# Varying a minibinder against a plasmid stabilization protein

A phenylalanine sits in a loop of the plasmid stabilization protein from Pseudomonadota, an aromatic ring at a site rich in arginine and histidine. This protein is the target for an 86-residue helical minibinder.

Target sequence: MFELRWTNEAERDLESILAYYLDQGGSRVAEAVCARIMAHVGSLALFPERCRPGRVPGTKEYVIHRLPYIAVVEIGEESVSILNLIHSARRYPPG

Starting binder: DTEKQRKAYLEYYIEFIALADEAAKKDSPELDDLVDRADDANLSFVANIAKHLQGELTFDEFEAKFNDFDSEITSLLSRMKEKLAQ

Modelled complex:
């Protein structure tokens, strides 16, 4: 089972996503979004094979079903590092 | 040990992803519902693997969870294939 790690940038991405849903739909919606993101991202600790090759060399990407987000990850020997949570329509890397 | 169940899970997941990609090309509420249910079943079984590895499920309980998942996921995947063939 891989160790799951969140970069500071990924944590900020998550906070921004949850803030958006809290504003748009209230705490119940934000909690449901959080739970879905955490369930999907958490599964990568057991099954990093669920990821697809990422746009950036050395990274993998995981599409979060029923949400418009992609987790950008780096898979090490014993860890999966969540690098970003990006909107699926968003250009990545930026600029 | 969970190796056999993990292998079966990955084979189902690979098939699911291929069918879900095809379903996304359709405008079908039935296919969307099947994809949602299959995704939930996959995530639920991953959680049960984790519980078993942490000692929260006995071997008999884990085997029962796998059998339930196996039955549910095969049914859902078959229904997705049938709907896509229409």

Every structure and binding outcome here comes from computation, with nothing measured. Each variant changes the best binder so far, called the reference, and is compared with it.

## Ile49 to Leu

What does moving a side-chain branch in the binder's second helix do? Predicted binding is greatly improved. The starting design has no reliable placement on the target, whereas this variant docks with Leu49 against the target's Leu46 and Phe47. Leucine branches farther from the backbone, which may fit this hydrophobic patch better. The change is kept.

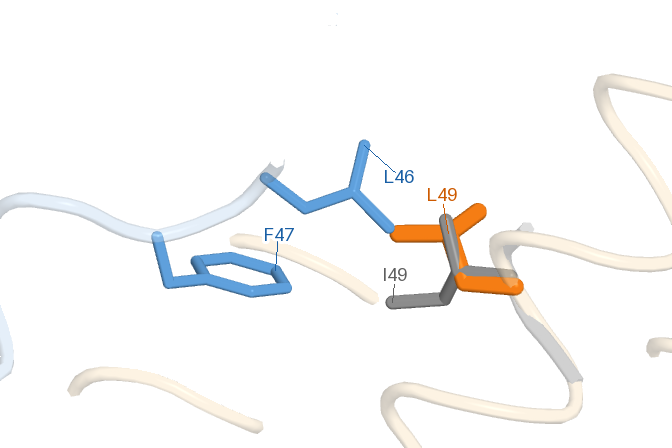
Ile49 to Leu beside target Leu46 and Phe47, with the old side chain gray, the new one orange and target residues blue. These views use one predicted model apiece and draw its polar contacts as dashes; a bond that most other predictions lack is treated as absent in the text.

## Tyr13 to Leu and Val46 to Ile

How do two aliphatic replacements fare? They are predicted to be strongly deleterious. In the reference, Tyr13 in the binder's first helix rests on target Arg50, while Val46 in its second meets target Ser43, Leu46 and Phe47. The variant has no dependable pose, perhaps through the lost ring, the added bulk or both.

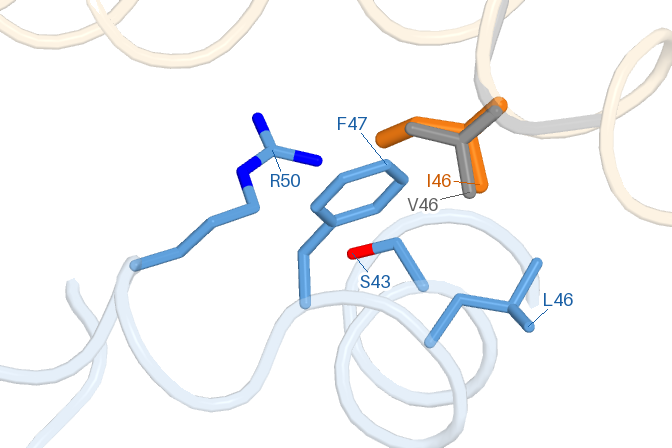
Val46 to Ile near target Ser43, Leu46, Phe47 and Arg50.

## Asp36 to Tyr, Asp40 to Trp and Leu43 to Ser

What follows from resurfacing the second helix? Predicted binding is sharply reduced, and placement becomes uncertain. Binder Asp36 normally hydrogen-bonds to target His65, Asp40 forms salt bridges with target Arg36 and Arg66, and Leu43 covers target Ala39 and His40. Removing acids beside arginines is plausibly costly, but no change is isolated.

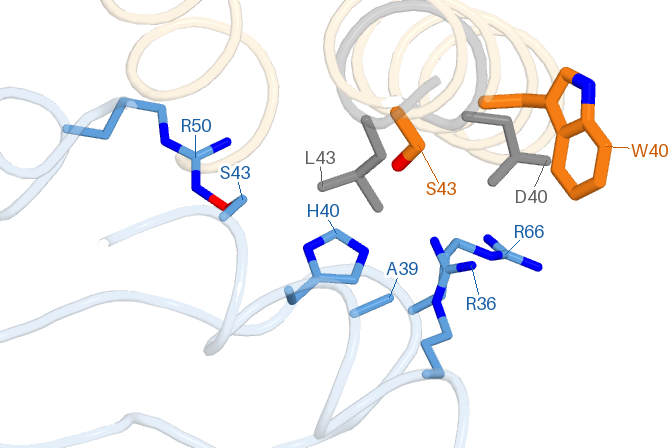
Leu43 to Ser and Asp40 to Trp near target Arg36, Ala39, His40 and Arg66.

## Lys4 to Ile, Ile17 to Ala and Phe69 to Tyr

What about changes spread over the first and third helices? Together they are predicted to be strongly beneficial, and all carry forward. Before and after, binder positions 4 and 69 make no lasting target contact, and position 17 only grazes target Arg52. Elsewhere, binder Tyr9 gains packing against target Arg50 and binder Phe16 against target His65, which loses its hydrogen bond to binder Asp36. The benefit may be indirect.

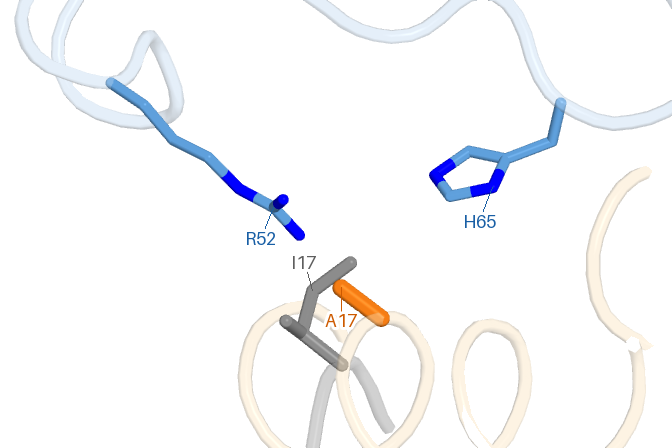
Ile17 to Ala near target Arg52 and His65.

## Phe16 to Ile, Asp36 to Lys and Val46 to Leu

How does a charge reversal combine with reshaped hydrophobic residues? Predicted binding is greatly reduced, with no convincing docked arrangement. In the reference, Phe16 lies against target His65 and Asp36 pairs with target Arg66. Lysine could repel that arginine, though losing the ring or enlarging binder Val46 may also matter.

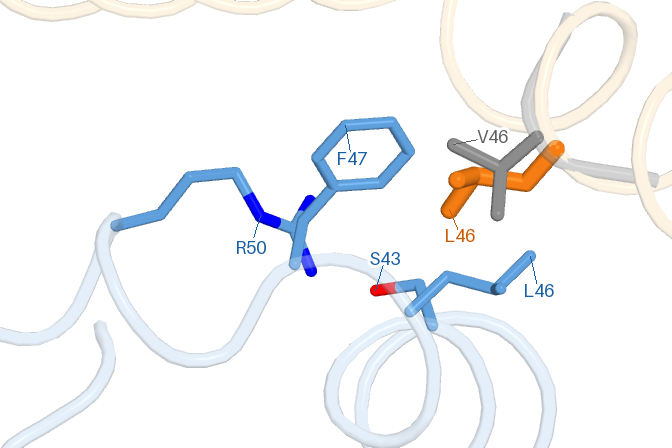
Val46 to Leu, laid onto the reference pose, near target Ser43, Leu46 and Phe47.

## Tyr9 to Gly, Tyr13 to His and Val46 to Thr

What happens when two tyrosines and a valine are replaced? The combination is predicted to be highly deleterious. Binder Tyr9 packs against target Phe47 and Arg50 and hydrogen-bonds to the latter, whereas glycine merely brushes the phenylalanine. Binder His13 touches both, but Thr46 loses target Leu46. New contacts, including a salt bridge from binder Arg6 to target Glu49, apparently cannot offset the thinner packing.

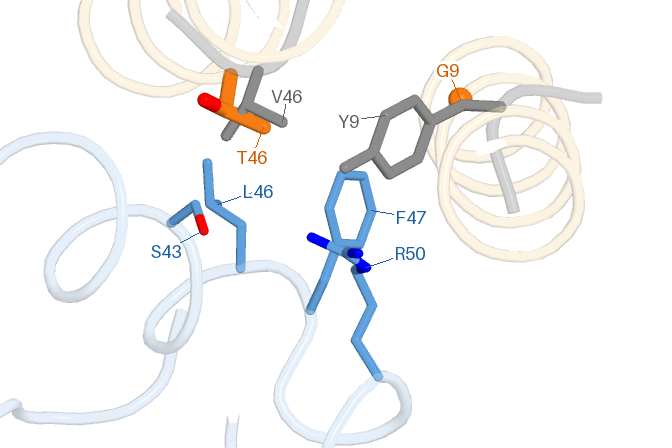
Val46 to Thr and Tyr9 to Gly near target Ser43, Leu46, Phe47 and Arg50.

## Ile14 to Asn and Asp36 to Asn

What do two asparagines do? Predicted binding is improved, making this the reference. Binder position 14 has no stable target contact in either form. Asn36 trades the salt bridge to target Arg66 for a hydrogen bond, and binder Asp39 now also rests against that arginine. Position 36 thus seems not to need a charge, although either change could supply the gain.

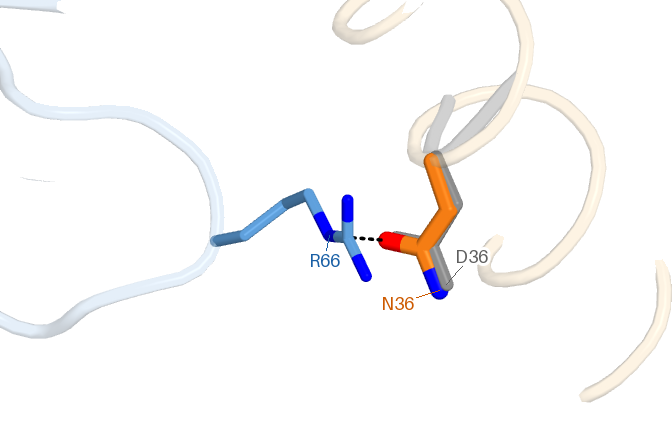
Asp36 to Asn beside target Arg66.

## Asp39 to Tyr and Gln54 to Asn

How does the second helix take a new ring and a shorter amide? Predicted binding is sharply reduced. Binder Asp39 forms a salt bridge with target Arg36 and a hydrogen bond with target His40. Tyrosine makes neither, though it lies against the target's His40 and His65. Binder Gln54 has only a faint contact with target Met1 to lose, so the missing acid is the likelier cause.

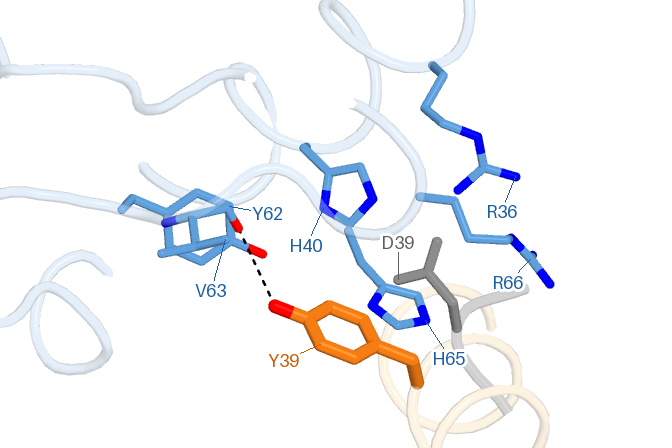
Asp39 to Tyr among target Arg36, His40, His65 and Arg66.

## Leu10 to Phe, Tyr13 to Asp and Phe16 to Ile

What if the first helix gains an acid and its rings are redistributed? This is predicted to be strongly deleterious. Binder Asp13 gains a salt bridge to target Arg50, but lacks tyrosine's hydrogen bond to target His65. Binder Ile16 also loses that histidine, and Phe10 loses leucine's contact with target Phe47. The new charge pair seems insufficient compensation.

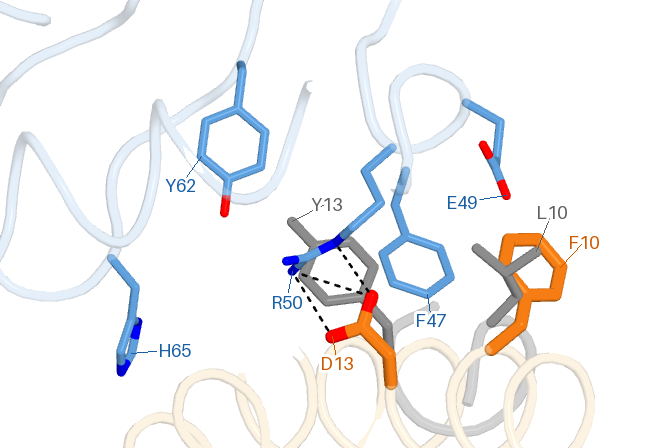
Leu10 to Phe and Tyr13 to Asp near target Phe47, Glu49, Arg50 and His65.

## Asp39 to Gln

How does a longer, uncharged side chain compare here? Predicted binding is greatly reduced. The binder shifts, and glutamine simply leans on target His40, losing the hydrogen bond there and the salt bridge to target Arg36. This lone change suggests that aspartate's charge, short reach or both suit this basic patch.

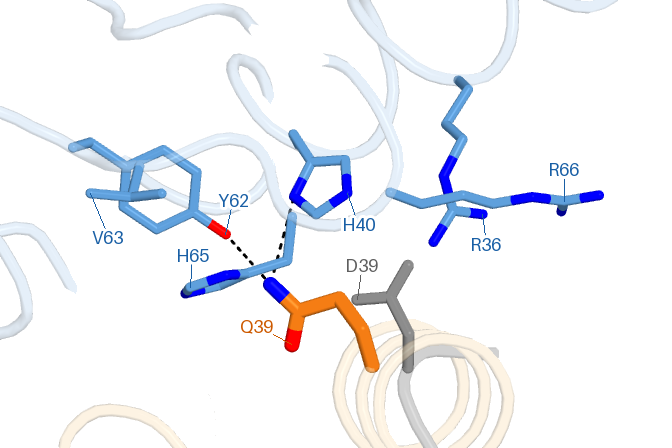
Asp39 to Gln among target Arg36, His40, His65 and Arg66.

## Leu10 to Ile and Val46 to Glu

What comes of pairing an isomer swap with a new charge? The pair is predicted to be highly deleterious. Binder Ile10 keeps leucine's partners and adds target Arg50. Binder Glu46 forms a salt bridge with that arginine and hydrogen-bonds to target Ser43, yet binder positions 46 and 49 both lose target Leu46. That hydrophobic packing may be worth more than the polar gains.

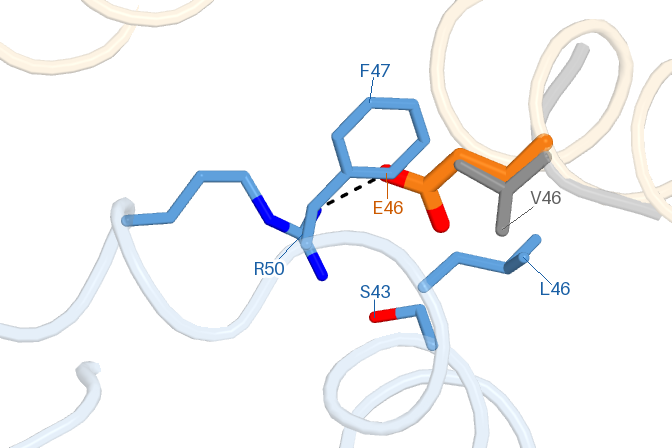
Val46 to Glu near target Ser43, Leu46, Phe47 and Arg50.

## Leu10 to Ala, Phe16 to Tyr and Leu43 to Tyr

What if one side chain shrinks while two grow? Predicted binding is steeply reduced, and no trustworthy pose emerges. Alanine may fall short of the target's Phe47 and Glu49, while the tyrosines could crowd its His65, Ala39 and His40. These effects cannot be separated.

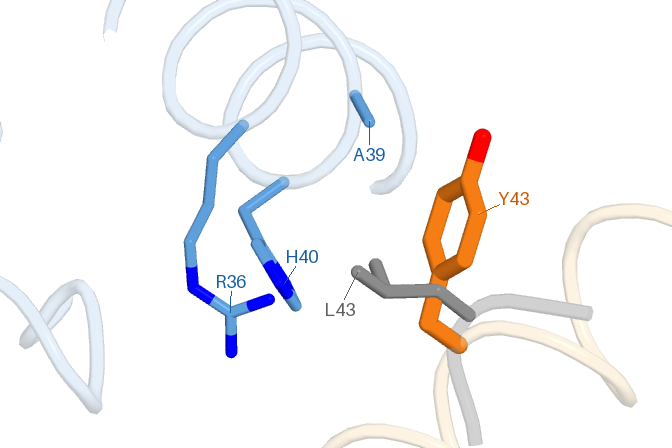
Leu43 to Tyr near target Arg36, Ala39 and His40.

## Leu10 to Gln

How does an amide fare at this first-helix position? It is predicted to be deleterious. Glutamine still touches target Phe47 and replaces packing against target Glu49 with a hydrogen bond. A nonpolar side chain probably makes a better neighbor for the ring.

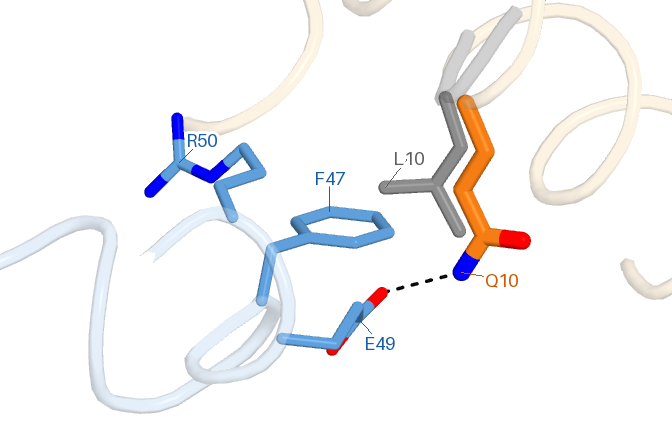
Leu10 to Gln near target Phe47, Glu49 and Arg50.

## Arg6 to Tyr, Tyr13 to Arg and Asp21 to Trp

What does rearranging the first helix's charges do? Predicted binding is greatly reduced, leaving the placement unresolved. In the reference, Arg6 lies against target Phe47 and Asp21 forms a salt bridge with target Arg52. Tryptophan cannot keep that bridge, and binder Arg13 may repel target Arg50.

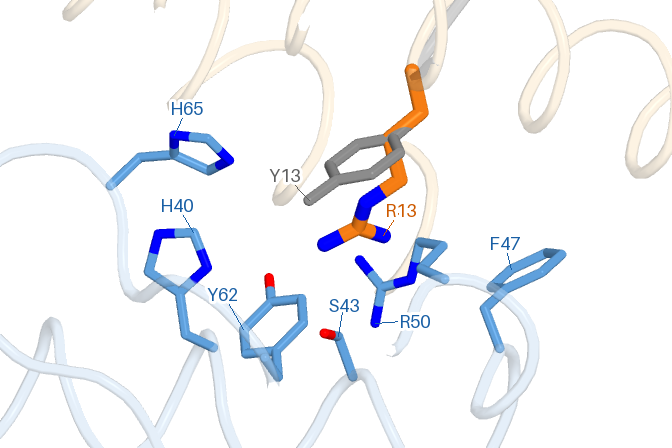
Tyr13 to Arg, laid onto the reference pose, near target Phe47, Arg50 and His65.

## Ala50 to Arg

What does a long, basic side chain do late in the second helix? It is predicted to be about neutral, so the reference stays. Alanine hardly reaches target Leu46, whereas arginine meets target Met1 and hydrogen-bonds to the backbone of target Gly42. These extra contacts bring no evident advantage.

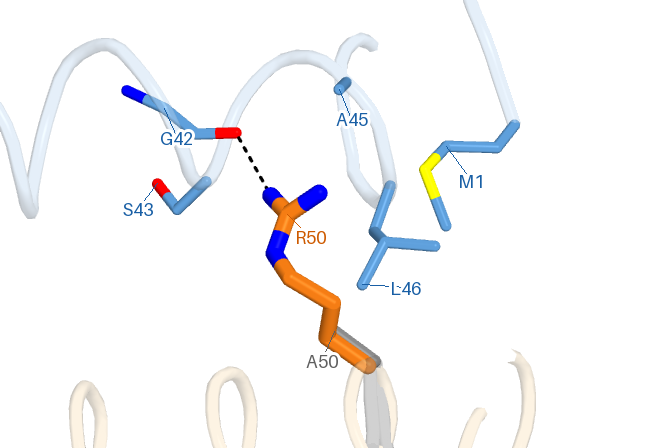
Ala50 to Arg near target Met1, Gly42 and Leu46.

## Leu10 to Val and Asp39 to Met

How do nonpolar replacements on two helices fare? They are predicted to be strongly deleterious, and the binder cannot be placed reliably. Methionine cannot reproduce aspartate's salt bridge to target Arg36, and the shorter valine may cover target Phe47 less well.

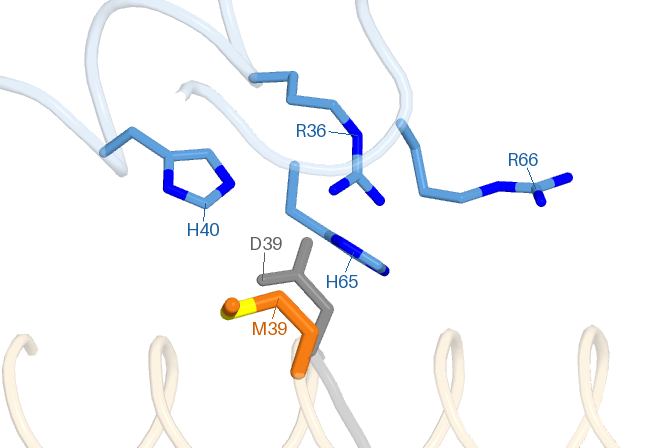
Asp39 to Met among target Arg36, His40, His65 and Arg66.

## Tyr13 to His and Leu43 to Thr

What is the effect of two smaller, polar side chains? Predicted binding is sharply reduced. Binder His13 stays against target Arg50 but loses the hydrogen bond to target His65, and Thr43 only skims target Ala39 and His40. Binder Asp40 also loses its bridge to target Arg36. The replacements may simply be too short.

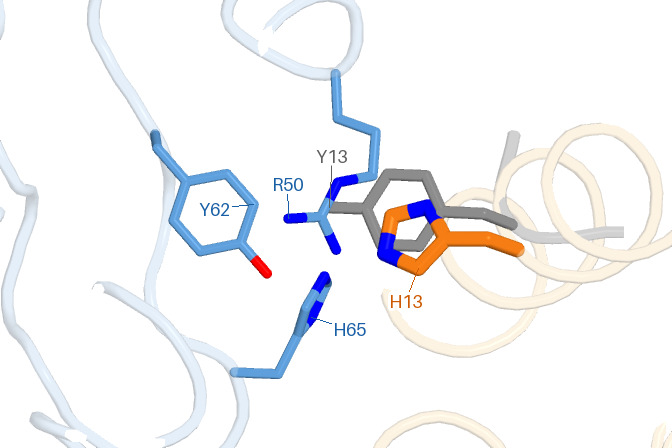
Tyr13 to His near target Arg50, Tyr62 and His65.

## What the predictions favor

The best design combines Ile49 to Leu, Lys4 to Ile, Ile17 to Ala, Phe69 to Tyr, Ile14 to Asn and Asp36 to Asn. Its interface is modelled confidently, and predicted binding is greatly improved over the start.

Final binder: DTEIQRKAYLEYYNEFAALADEAAKKDSPELDDLVNRADDANLSFVANLAKHLQGELTFDEFEAKFNDYDSEITSLLSRMKEKLAQ

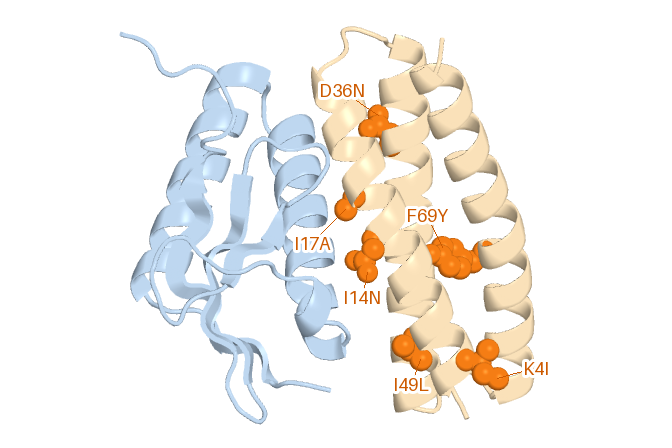
The final complex, with the target pale blue, the binder pale orange and side chains that differ from the start as orange spheres.

The predictions favor close hydrophobic packing around the target's Leu46 and Phe47. On the binder, that means leucine at 49 and 10 and valine at 46, supported by Arg6, Tyr9 and Phe45. The binder's aromatic Tyr9, Tyr13 and Phe16 extend the interface over target Arg50 and His65, while its Leu43 fits target Ala39 and His40.

The target's arginines call for acidic or hydrogen-bonding partners: binder Asp39 and Asp40 for target Arg36, binder Asp40 and Asn36 for target Arg66, and binder Asp21 for target Arg52.

Single changes support the binder's Leu49, Leu10 and Asp39 most directly, and the other preferences rest on combined changes or modelled contacts. The predictions disfavor replacing Asp39, stripping rings from the first helix, and giving up hydrophobic packing for an extra polar contact.